# Nanobody replacements against a FeoA-like protein

The target is the ferrous iron transporter FeoA-like domain-containing protein from Acidihalobacter.

Target sequence: MSAGAARETRDSSGSSEGEFPLMLAVVGERVRVVACNGGEAMVKRLAAMGLGLGSELQLVQREGAAGAVVMQGASRMAIGLGLLHRIRVEKV

Starting nanobody, numbered sequentially rather than by an antibody scheme: DVQLVESGGGVVQPGGSLRLSCVASGYSLSLMIMGWYRQAPGKEREKVAHIYGPTSTTYADSAKGRFTISRDESKNTVYLQMNSLRPEDTAAYYCRARPFTTGDTYWGQGTLVTVSS

Predicted complex (target, then binder):
């Protein structure tokens, strides 16, 4: 018997840990990336964009169906609607 | 599946220090939110500290200034350095891991810390 970890399935809403999709962030809100819906390819994509685990972002404006613009440090970045739904964040 | 094994708990006098270790297996530390939680008798489990990927950390108010979470990627190990310990820090301390790409949360079995004279 290994001295293993007890496993808990994530709450579908994520509200118990204060986590929510980036899509639901309010303009001006500062957030931190804590999860993504996707496999290894998504992890690599996010890392290449500078949006890996622990990245801090501020939602600058929404672009409707085109997505949103975020600030990361002094840099602006456009994020498509698909990623807004897949990236999960928490308030900073 | 992620497996977590804590160690380093023990009995210490007020003002003392302990270093807890949590060895993770089954997933890379850089791809998980790692954390320490604690549960005193009769109380709910509470966050002590989180470490997000390589550099971001957060702390409960009760831990700030006294506790430091850190990691050693080469050993896939997360640490909690606890200084200036007080009797109210007496609790079972649990390592927690949450992989970046899944919603699952994993807990270790806990290590007991007792602060008393």
């Amino acid at each position: 018997m290994s001295a293993g970890a007890a496993r808990e399935t994530r709450d579908s809403s994520g509200s118990s840990e204060g986590e929510f999709p980036l899509m639901l962030a309010v303009v001006g809100e500062r957030v931190r990336v804590v999860a993504c819906n996707g496999g290894e390819a998504m992890v690599k994509r996010l890392a290449a964009m500078g949006l890996g685990l622990g990245s801090e972002l501020q939602l600058v404006q929404r672009e409707g169906a085109a997505g949103a613009v975020v600030m990361q440090g002094a840099s602006r970045m456009a994020i498509g609607l698909g990623l807004l739904h897949r990236i999960r964040v928490e308030k900073v | 599946d992620v497996q977590l094994v804590e160690s380093g708990g023990g009995v210490v006098q007020p003002g003392g220090s302990l270093r807890l270790s949590c060895v993770a297996s089954g997933y890379s530390l850089s791809l998980m939110i790692m954390g320490w939680y604690r549960q005193a008798p009769g109380k709910e489990r509470e966050k002590v500290a989180h470490i997000y990927g390589p550099t971001s950390t957060t702390y409960a108010d009760s831990a700030k200034g006294r506790f430091t979470i850190s990691r050693d990627e080469s050993k896939n190990t997360v640490y909690l350095q606890m200084n200036s310990l007080r009797p109210e820090d007496t609790a079972a301390y649990y390592c927690r891991a949450r992989p970046f790409t899944t919603g699952d949360t994993y807990w270790g079995q806990g290590t007991l810390v007792t602060v008393s004279s």

All structures and binding effects here come from computation, and none has been measured.

## I33Y+F100L

With I33Y+F100L, predicted binding deteriorates sharply versus the reference, meaning the best design so far, here the starting nanobody. Its Ile33, in CDR1, rests against the target's Val34 and Leu53. Its Phe100, in CDR3, covers a hydrophobic patch formed by target residues Val33 to Cys36, Val43, Leu46 and Leu53, and makes a backbone hydrogen bond with Cys36. The mutant cannot be placed reliably on the target. Leucine may underfill the patch, or tyrosine may crowd its edge.

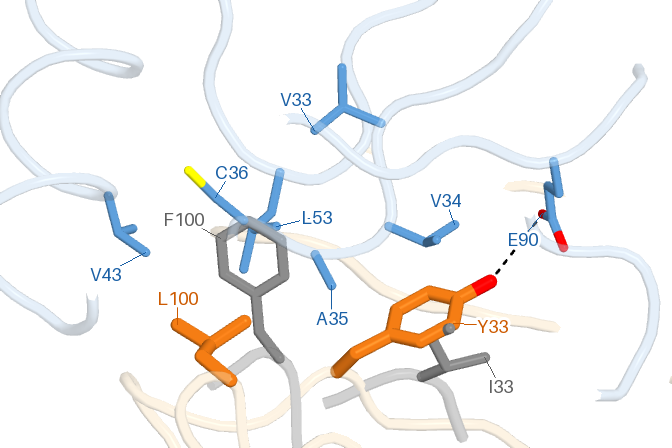
I33Y+F100L near target Val33 to Cys36, Val43 and Leu53, with old side chains gray, new ones orange and target residues blue. Each close-up shows one of several predicted models, with close polar atoms joined by dashes; the text goes by what most predictions agree on, which may be fewer bonds.

## T101V

In the T101V mutant, the modelled bond with the target is stronger than in the reference. Thr101 in CDR3 leans on the target's helical Val43, whereas valine only grazes Val43, Cys36, Gly38 and Gly39. The contacts do not explain the gain, although trading a hydroxyl for a methyl group may suit this fairly nonpolar spot. This mutant becomes the reference.

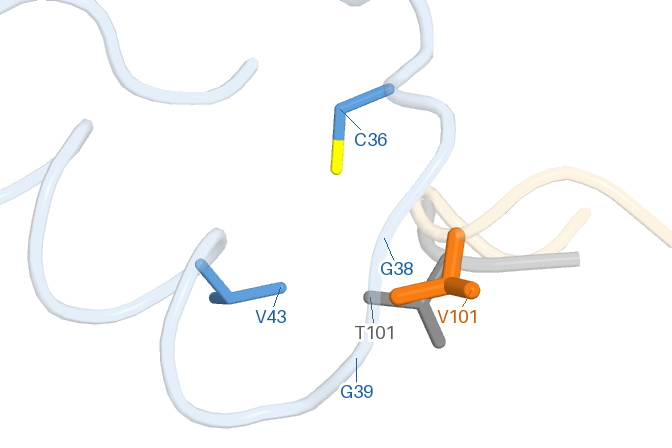
T101V beside target Cys36, Gly38, Gly39 and Val43.

## G53N+T102N

For G53N+T102N, the computation gives tighter binding. In CDR2, Gly53 merely brushes the target's Leu53, while asparagine forms a hydrogen bond to that residue's backbone. In CDR3, Thr102 has hydrogen bonds with the target's Cys36 backbone and Asn37, and Asn102 keeps no lasting contact. The new CDR2 bond may outweigh those losses, but neither replacement is tested alone. Both pass into the reference.

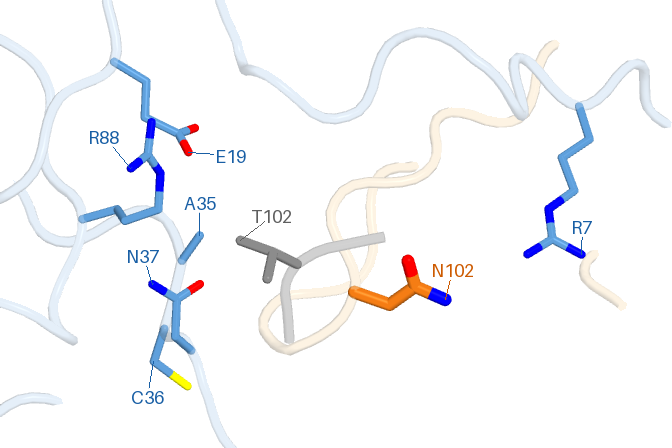
T102N with target Arg7, Glu19, Ala35 to Asn37 and Arg88.

## S56T

With S56T, predicted binding holds about steady versus the reference. Ser56 in CDR2 forms a hydrogen bond with the target's Arg32, whereas threonine just skims Arg32, Gly54 and Glu56. Elsewhere, the binder's Asp104 gains packing against target Arg7, and Phe100 loses it against target Gly52. The serine's bond appears dispensable, but the change offers no advantage and is not kept.

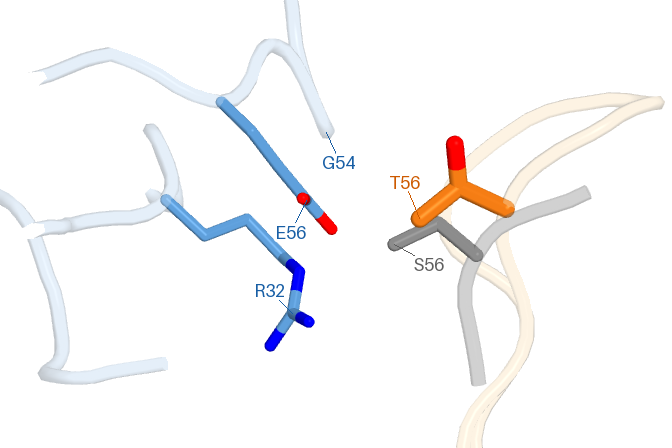
S56T near target Arg32, Gly54 and Glu56.

## V101F+D104E

The V101F+D104E mutant is expected to hold the target more weakly than the reference does. Phenylalanine extends the contact at 101 from the target's Val43 to Gly39 and Glu40. Meanwhile, the salt bridge from CDR3's Asp104 to target Arg7 disappears, although glutamate carries the same charge. An aromatic ring may be a poor neighbour for the acidic Glu40, but the two effects cannot be separated. The reference stands.

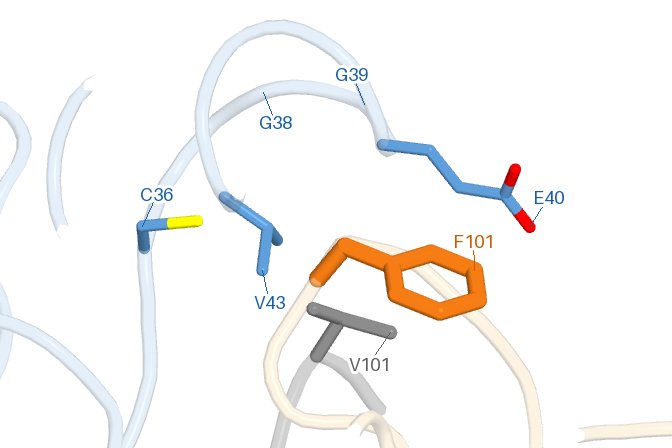
V101F against target Cys36, Gly38 to Glu40 and Val43.

## D104Y

Computed binding for D104Y is essentially unaltered. Tyrosine gives up the salt bridge to the target's Arg7 and instead lies against Arg7 and Thr9, while the binder's Phe100 loses contact with target Gly52. Either the new packing compensates or the bridge contributes little, so its loss alone need not explain the previous result. Asp104 stays in the reference.

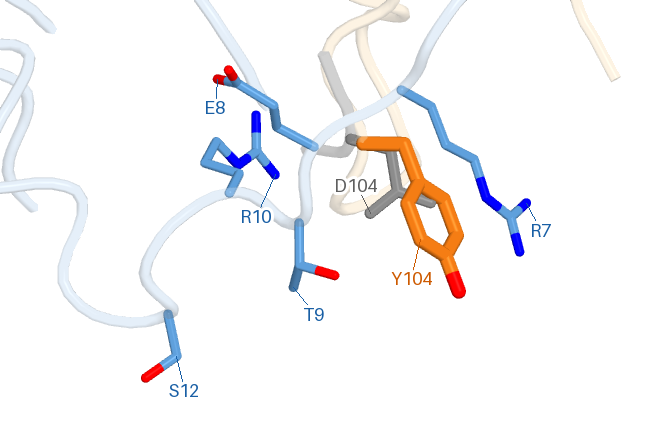
D104Y alongside target Arg7 to Arg10 and Ser12.

## L31P+Y52V+R98K

With L31P+Y52V+R98K, modelled binding falls far below that of the reference. Tyr52 in CDR2 spans the target's Arg32, Val34, Leu53, Gly54 and Glu90, and forms a hydrogen bond with Glu90. Valine reaches only Leu53, and the neighbouring binder residue Asn53 loses its hydrogen bond. New contacts, including a bond from the binder's His50 to Glu90, do not compensate.

Pro31 in CDR1 brushes target Leu53 much as leucine does, and Lys98 in CDR3 preserves arginine's salt bridge to target Glu19. Losing the tyrosine is therefore the likeliest cause, and the mutant is dropped.

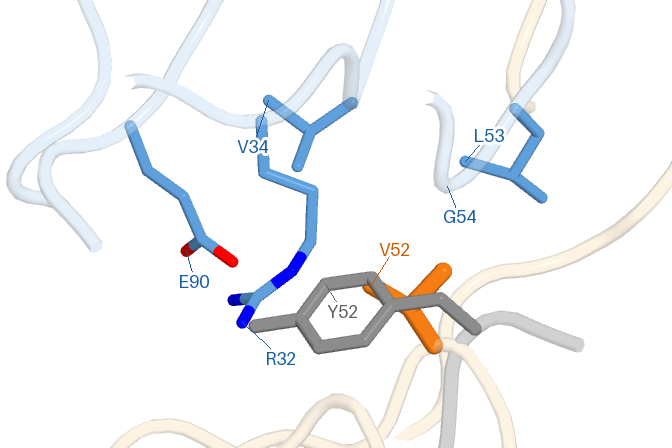
Y52V facing target Arg32, Val34, Leu53, Gly54 and Glu90.

## S30F+L31Y+F100Y

In the S30F+L31Y+F100Y mutant, the predicted bond is much weaker than in the reference. The CDR1 residues move from light contact with the target's Leu53 toward its helix: Phe30 grazes Ala47, and Tyr31 presses on Val43 and Lys44. Tyr100 retains the backbone bond to target Cys36 and gains Val43, but loses Leu46 and Gly52. The binder's Tyr52 also stops packing on target Glu90. A hydroxyl may be unwelcome in the hydrophobic patch, though the bulkier CDR1 could equally be responsible. None of these replacements is kept.

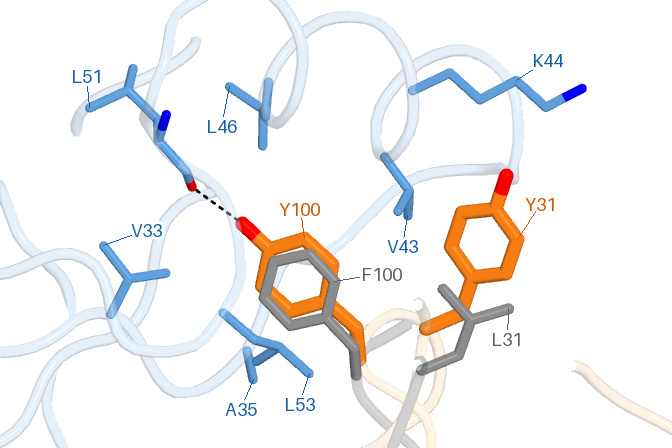
L31Y and F100Y among target Val33, Ala35, Val43, Lys44, Leu46, Leu51 and Leu53.

## R98K+V101R+D104K

The computation for R98K+V101R+D104K shows tighter binding, with a shifted pose. Lys98 keeps the salt bridge to the target's Glu19 and no longer shows arginine's close approach to the like-charged target Arg88. Arg101 lies along target Gly39, Glu40 and Val43, where Val101 packs only on Val43. Lys104 abandons the bridge to target Arg7 and finds no stable partner.

Less repulsion at 98 and a positive charge near Glu40 could both help, although Arg101 forms no salt bridge. No replacement can take the credit alone, and all three enter the reference.

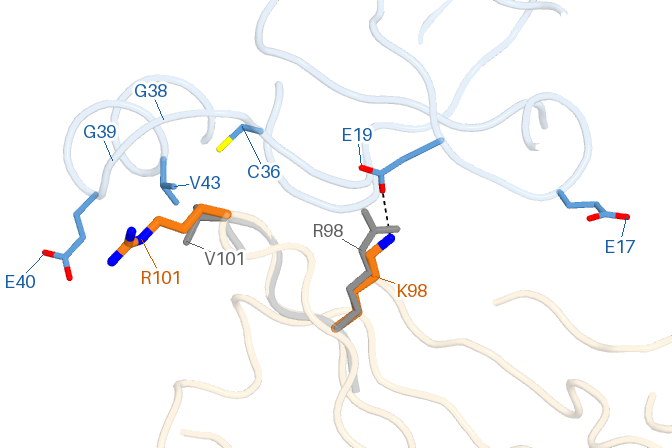
R98K and V101R with target Glu17, Glu19, Cys36, Gly38 to Glu40 and Val43.

## K98T

With K98T, predicted binding deteriorates greatly versus the reference. Short, neutral threonine cannot reproduce lysine's salt bridge to the target's Glu19. It makes no persistent contact, and the pose shifts. Because this replacement comes alone, it is good evidence that a long, positive side chain here helps anchor the nanobody. Lys98 is retained.

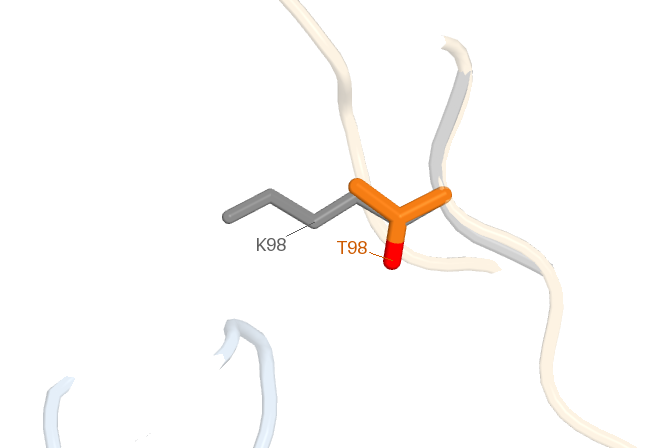
K98T, with the earlier binder laid onto the new pose and no target residue close enough to draw.

## Y52L+N53G

The Y52L+N53G mutant has a far weaker modelled hold on the target than the reference. Leu52 packs only on the target's Arg32, giving up tyrosine's broad coverage and its bond to Glu90. Gly53 has no side chain to bond with the backbone of target Leu53. The pose shifts, and a new bond from the binder's Asn102 to the target's Gly38 backbone brings no rescue. Hydrophobicity alone seems insufficient at 52, though both replacements remove contacts. The reference is unchanged.

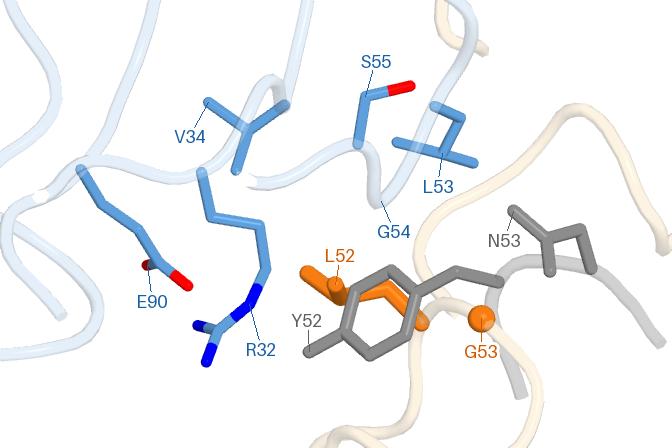
Y52L+N53G near target Arg32, Val34, Leu53 to Ser55 and Glu90.

## M32I+S56D

Computed binding for M32I+S56D is much weaker. The replaced positions keep their faint contacts, CDR1 residue 32 with the target's Leu53 and residue 56 with its Arg32 and Gly54. The visible damage is at the binder's Tyr52, which loses its packing on target Val34, Leu53 and Glu90. Branched isoleucine or charged aspartate may unsettle the loops that position this ring, an indirect cost for residues that hardly meet the target. Neither is adopted.

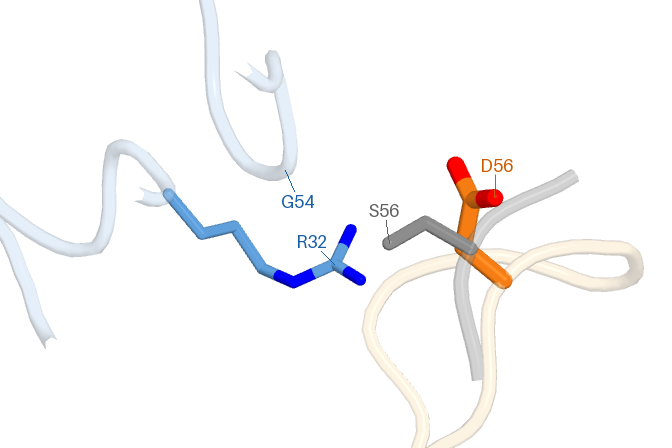
S56D beside target Arg32 and Gly54.

## S56T+K98A+R101V

With S56T+K98A+R101V, predicted binding declines relative to the reference. Thr56 sits more firmly than serine against the target's Arg32, but Ala98 loses the salt bridge to Glu19. Val101 trades arginine's packing on target Gly39, Glu40 and Val43 for glancing contacts. The pose shifts, and the binder's Tyr52 lifts off target Leu53. The missing charge at 98 is a plausible cause, in line with K98T, and the mutant is set aside.

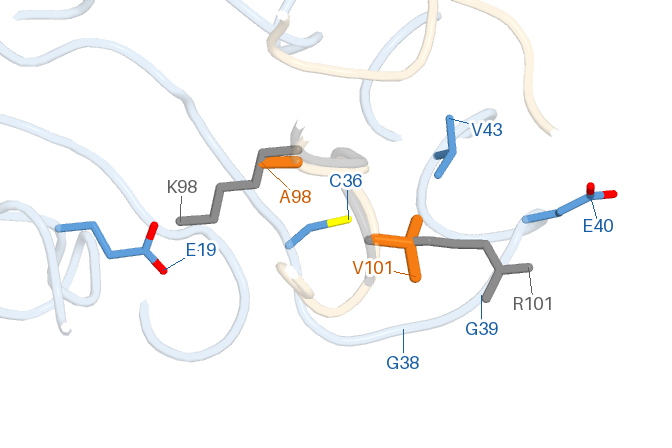
K98A and R101V with target Glu19, Cys36, Gly38 to Glu40 and Val43.

## I33W

In the I33W mutant, the computed bond with the target is weaker than in the reference. Tryptophan keeps isoleucine's packing on the target's Val34 and Leu53 and adds a hydrogen bond to the Val34 backbone. The binder's Phe100 and Asn102 also gain contacts, with target Gly52 and Asn37 respectively. These contacts do not account for the decline, though the large ring may introduce strain. Ile33 stays.

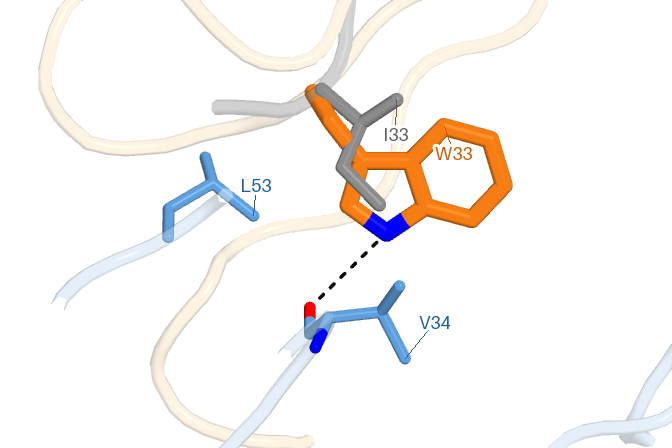
I33W against target Val34 and Leu53.

## S56T+R101V+T105V

For S56T+R101V+T105V, computed binding is roughly unaltered. Thr56 touches the target lightly, as serine does. Val101 only skims target Cys36, Gly38 and Val43, and CDR3 position 105 has no stable contact with either side chain. The binder's Tyr52 again loses target Leu53.

This mutant shares two replacements with S56T+K98A+R101V but keeps Lys98, which points to K98A as the problem there. It also suggests that arginine at 101 is optional. The reference remains in place.

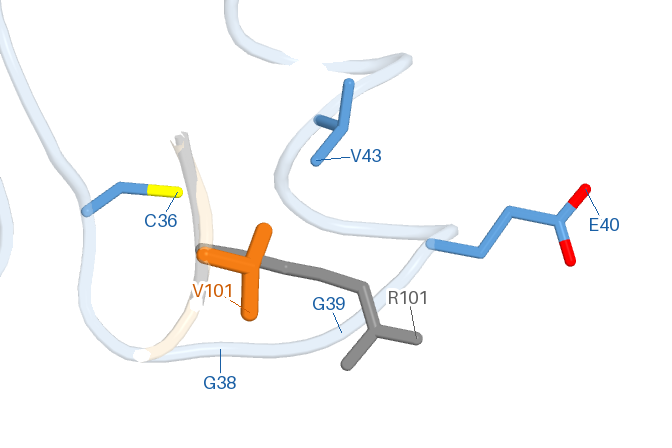
R101V near target Cys36, Gly38 to Glu40 and Val43.

## M32L+Y52R+N53T

With M32L+Y52R+N53T, predicted binding deteriorates severely versus the reference, and no trustworthy pose emerges. In the reference, Met32 grazes the target's Leu53, Asn53 bonds to its backbone, and Tyr52 reaches across Arg32, Val34 and Glu90. Arginine at 52 might pair with Glu90, but it would also face the positive Arg32 and cover the nonpolar residues poorly. That explanation is tentative with three changes and no pose. All three are discarded.

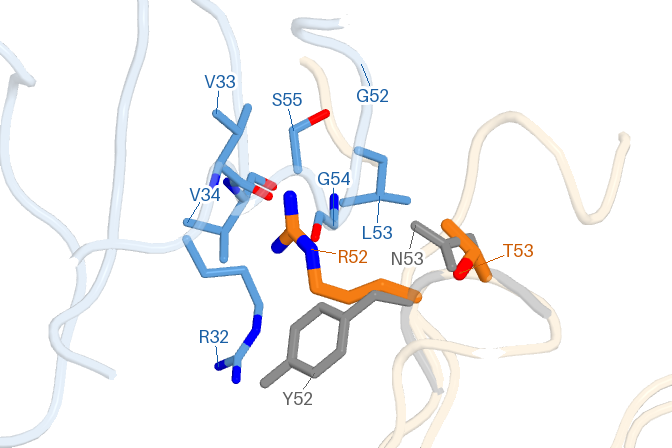
Y52R and N53T, laid onto the earlier design's pose, near target Arg32 to Val34 and Gly52 to Ser55.

## Y52D+R101Q

The Y52D+R101Q mutant is predicted to bind far more weakly than the reference, and its placement is too uncertain to assign contacts. Aspartate would remove the ring at 52 and bring a negative charge toward the target's Glu90. Glutamine would remove the positive charge lying beside target Glu40. Since position 101 can tolerate neutral valine, Y52D is the stronger suspect. The reference is kept.

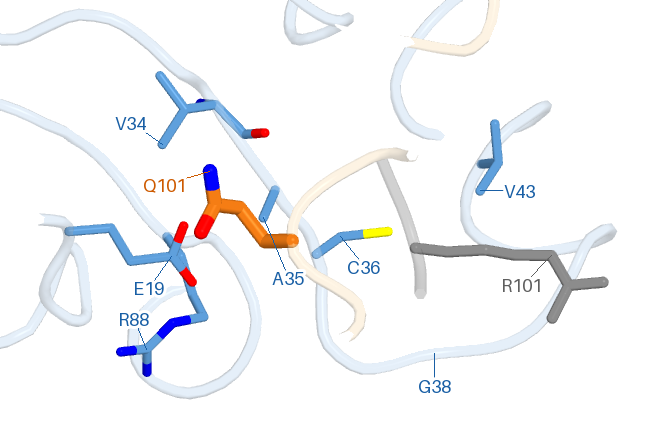
R101Q, laid onto the earlier design's pose, with target Glu19, Val34 to Cys36, Gly38, Val43 and Arg88.

## The resulting nanobody

The best design carries G53N+R98K+T101R+T102N+D104K relative to the start. It is predicted to bind far better than the starting nanobody, with a confidently modelled interface.

Its sequence: DVQLVESGGGVVQPGGSLRLSCVASGYSLSLMIMGWYRQAPGKEREKVAHIYNPTSTTYADSAKGRFTISRDESKNTVYLQMNSLRPEDTAAYYCRAKPFRNGKTYWGQGTLVTVSS

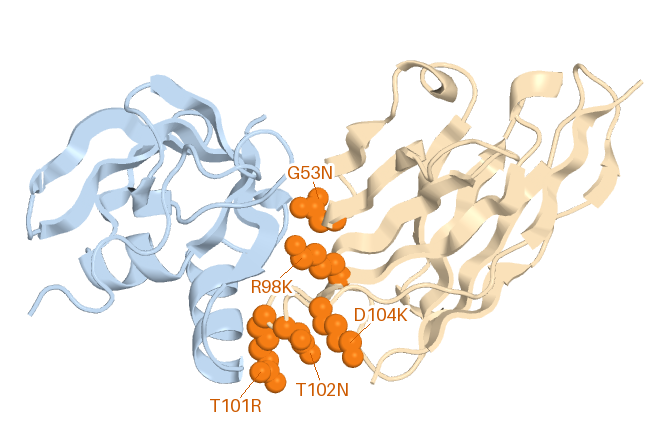
The whole complex, with the target pale blue, the binder pale orange and side chains that differ from the start as orange spheres.

## What this target wants from a binder

The predictions favor a nonpolar centre with polar anchors around it. The binder's Phe100 covers the patch between the target's Val33 to Cys36 strand and its helical Val43 and Leu46, while compact Ile33 sits on target Val34 and Leu53. Tyr52 supplies both a broad ring and a hydroxyl for target Glu90. Every mutant replacing Tyr52 or Phe100 fares far worse, though always alongside other changes.

The favored anchors are a long, positive residue at 98 for target Glu19, with lysine in the best design, and probably asparagine at 53 for the target's Leu53 backbone. Position 101 accepts arginine or valine, and position 104 does not appear to need its salt bridge.

The predictions argue against short, neutral residues at 98, large aromatics at 33, and nearby changes that unseat Tyr52. Extra contacts alone do not ensure better predicted binding, so preserving the fit of these central residues comes first.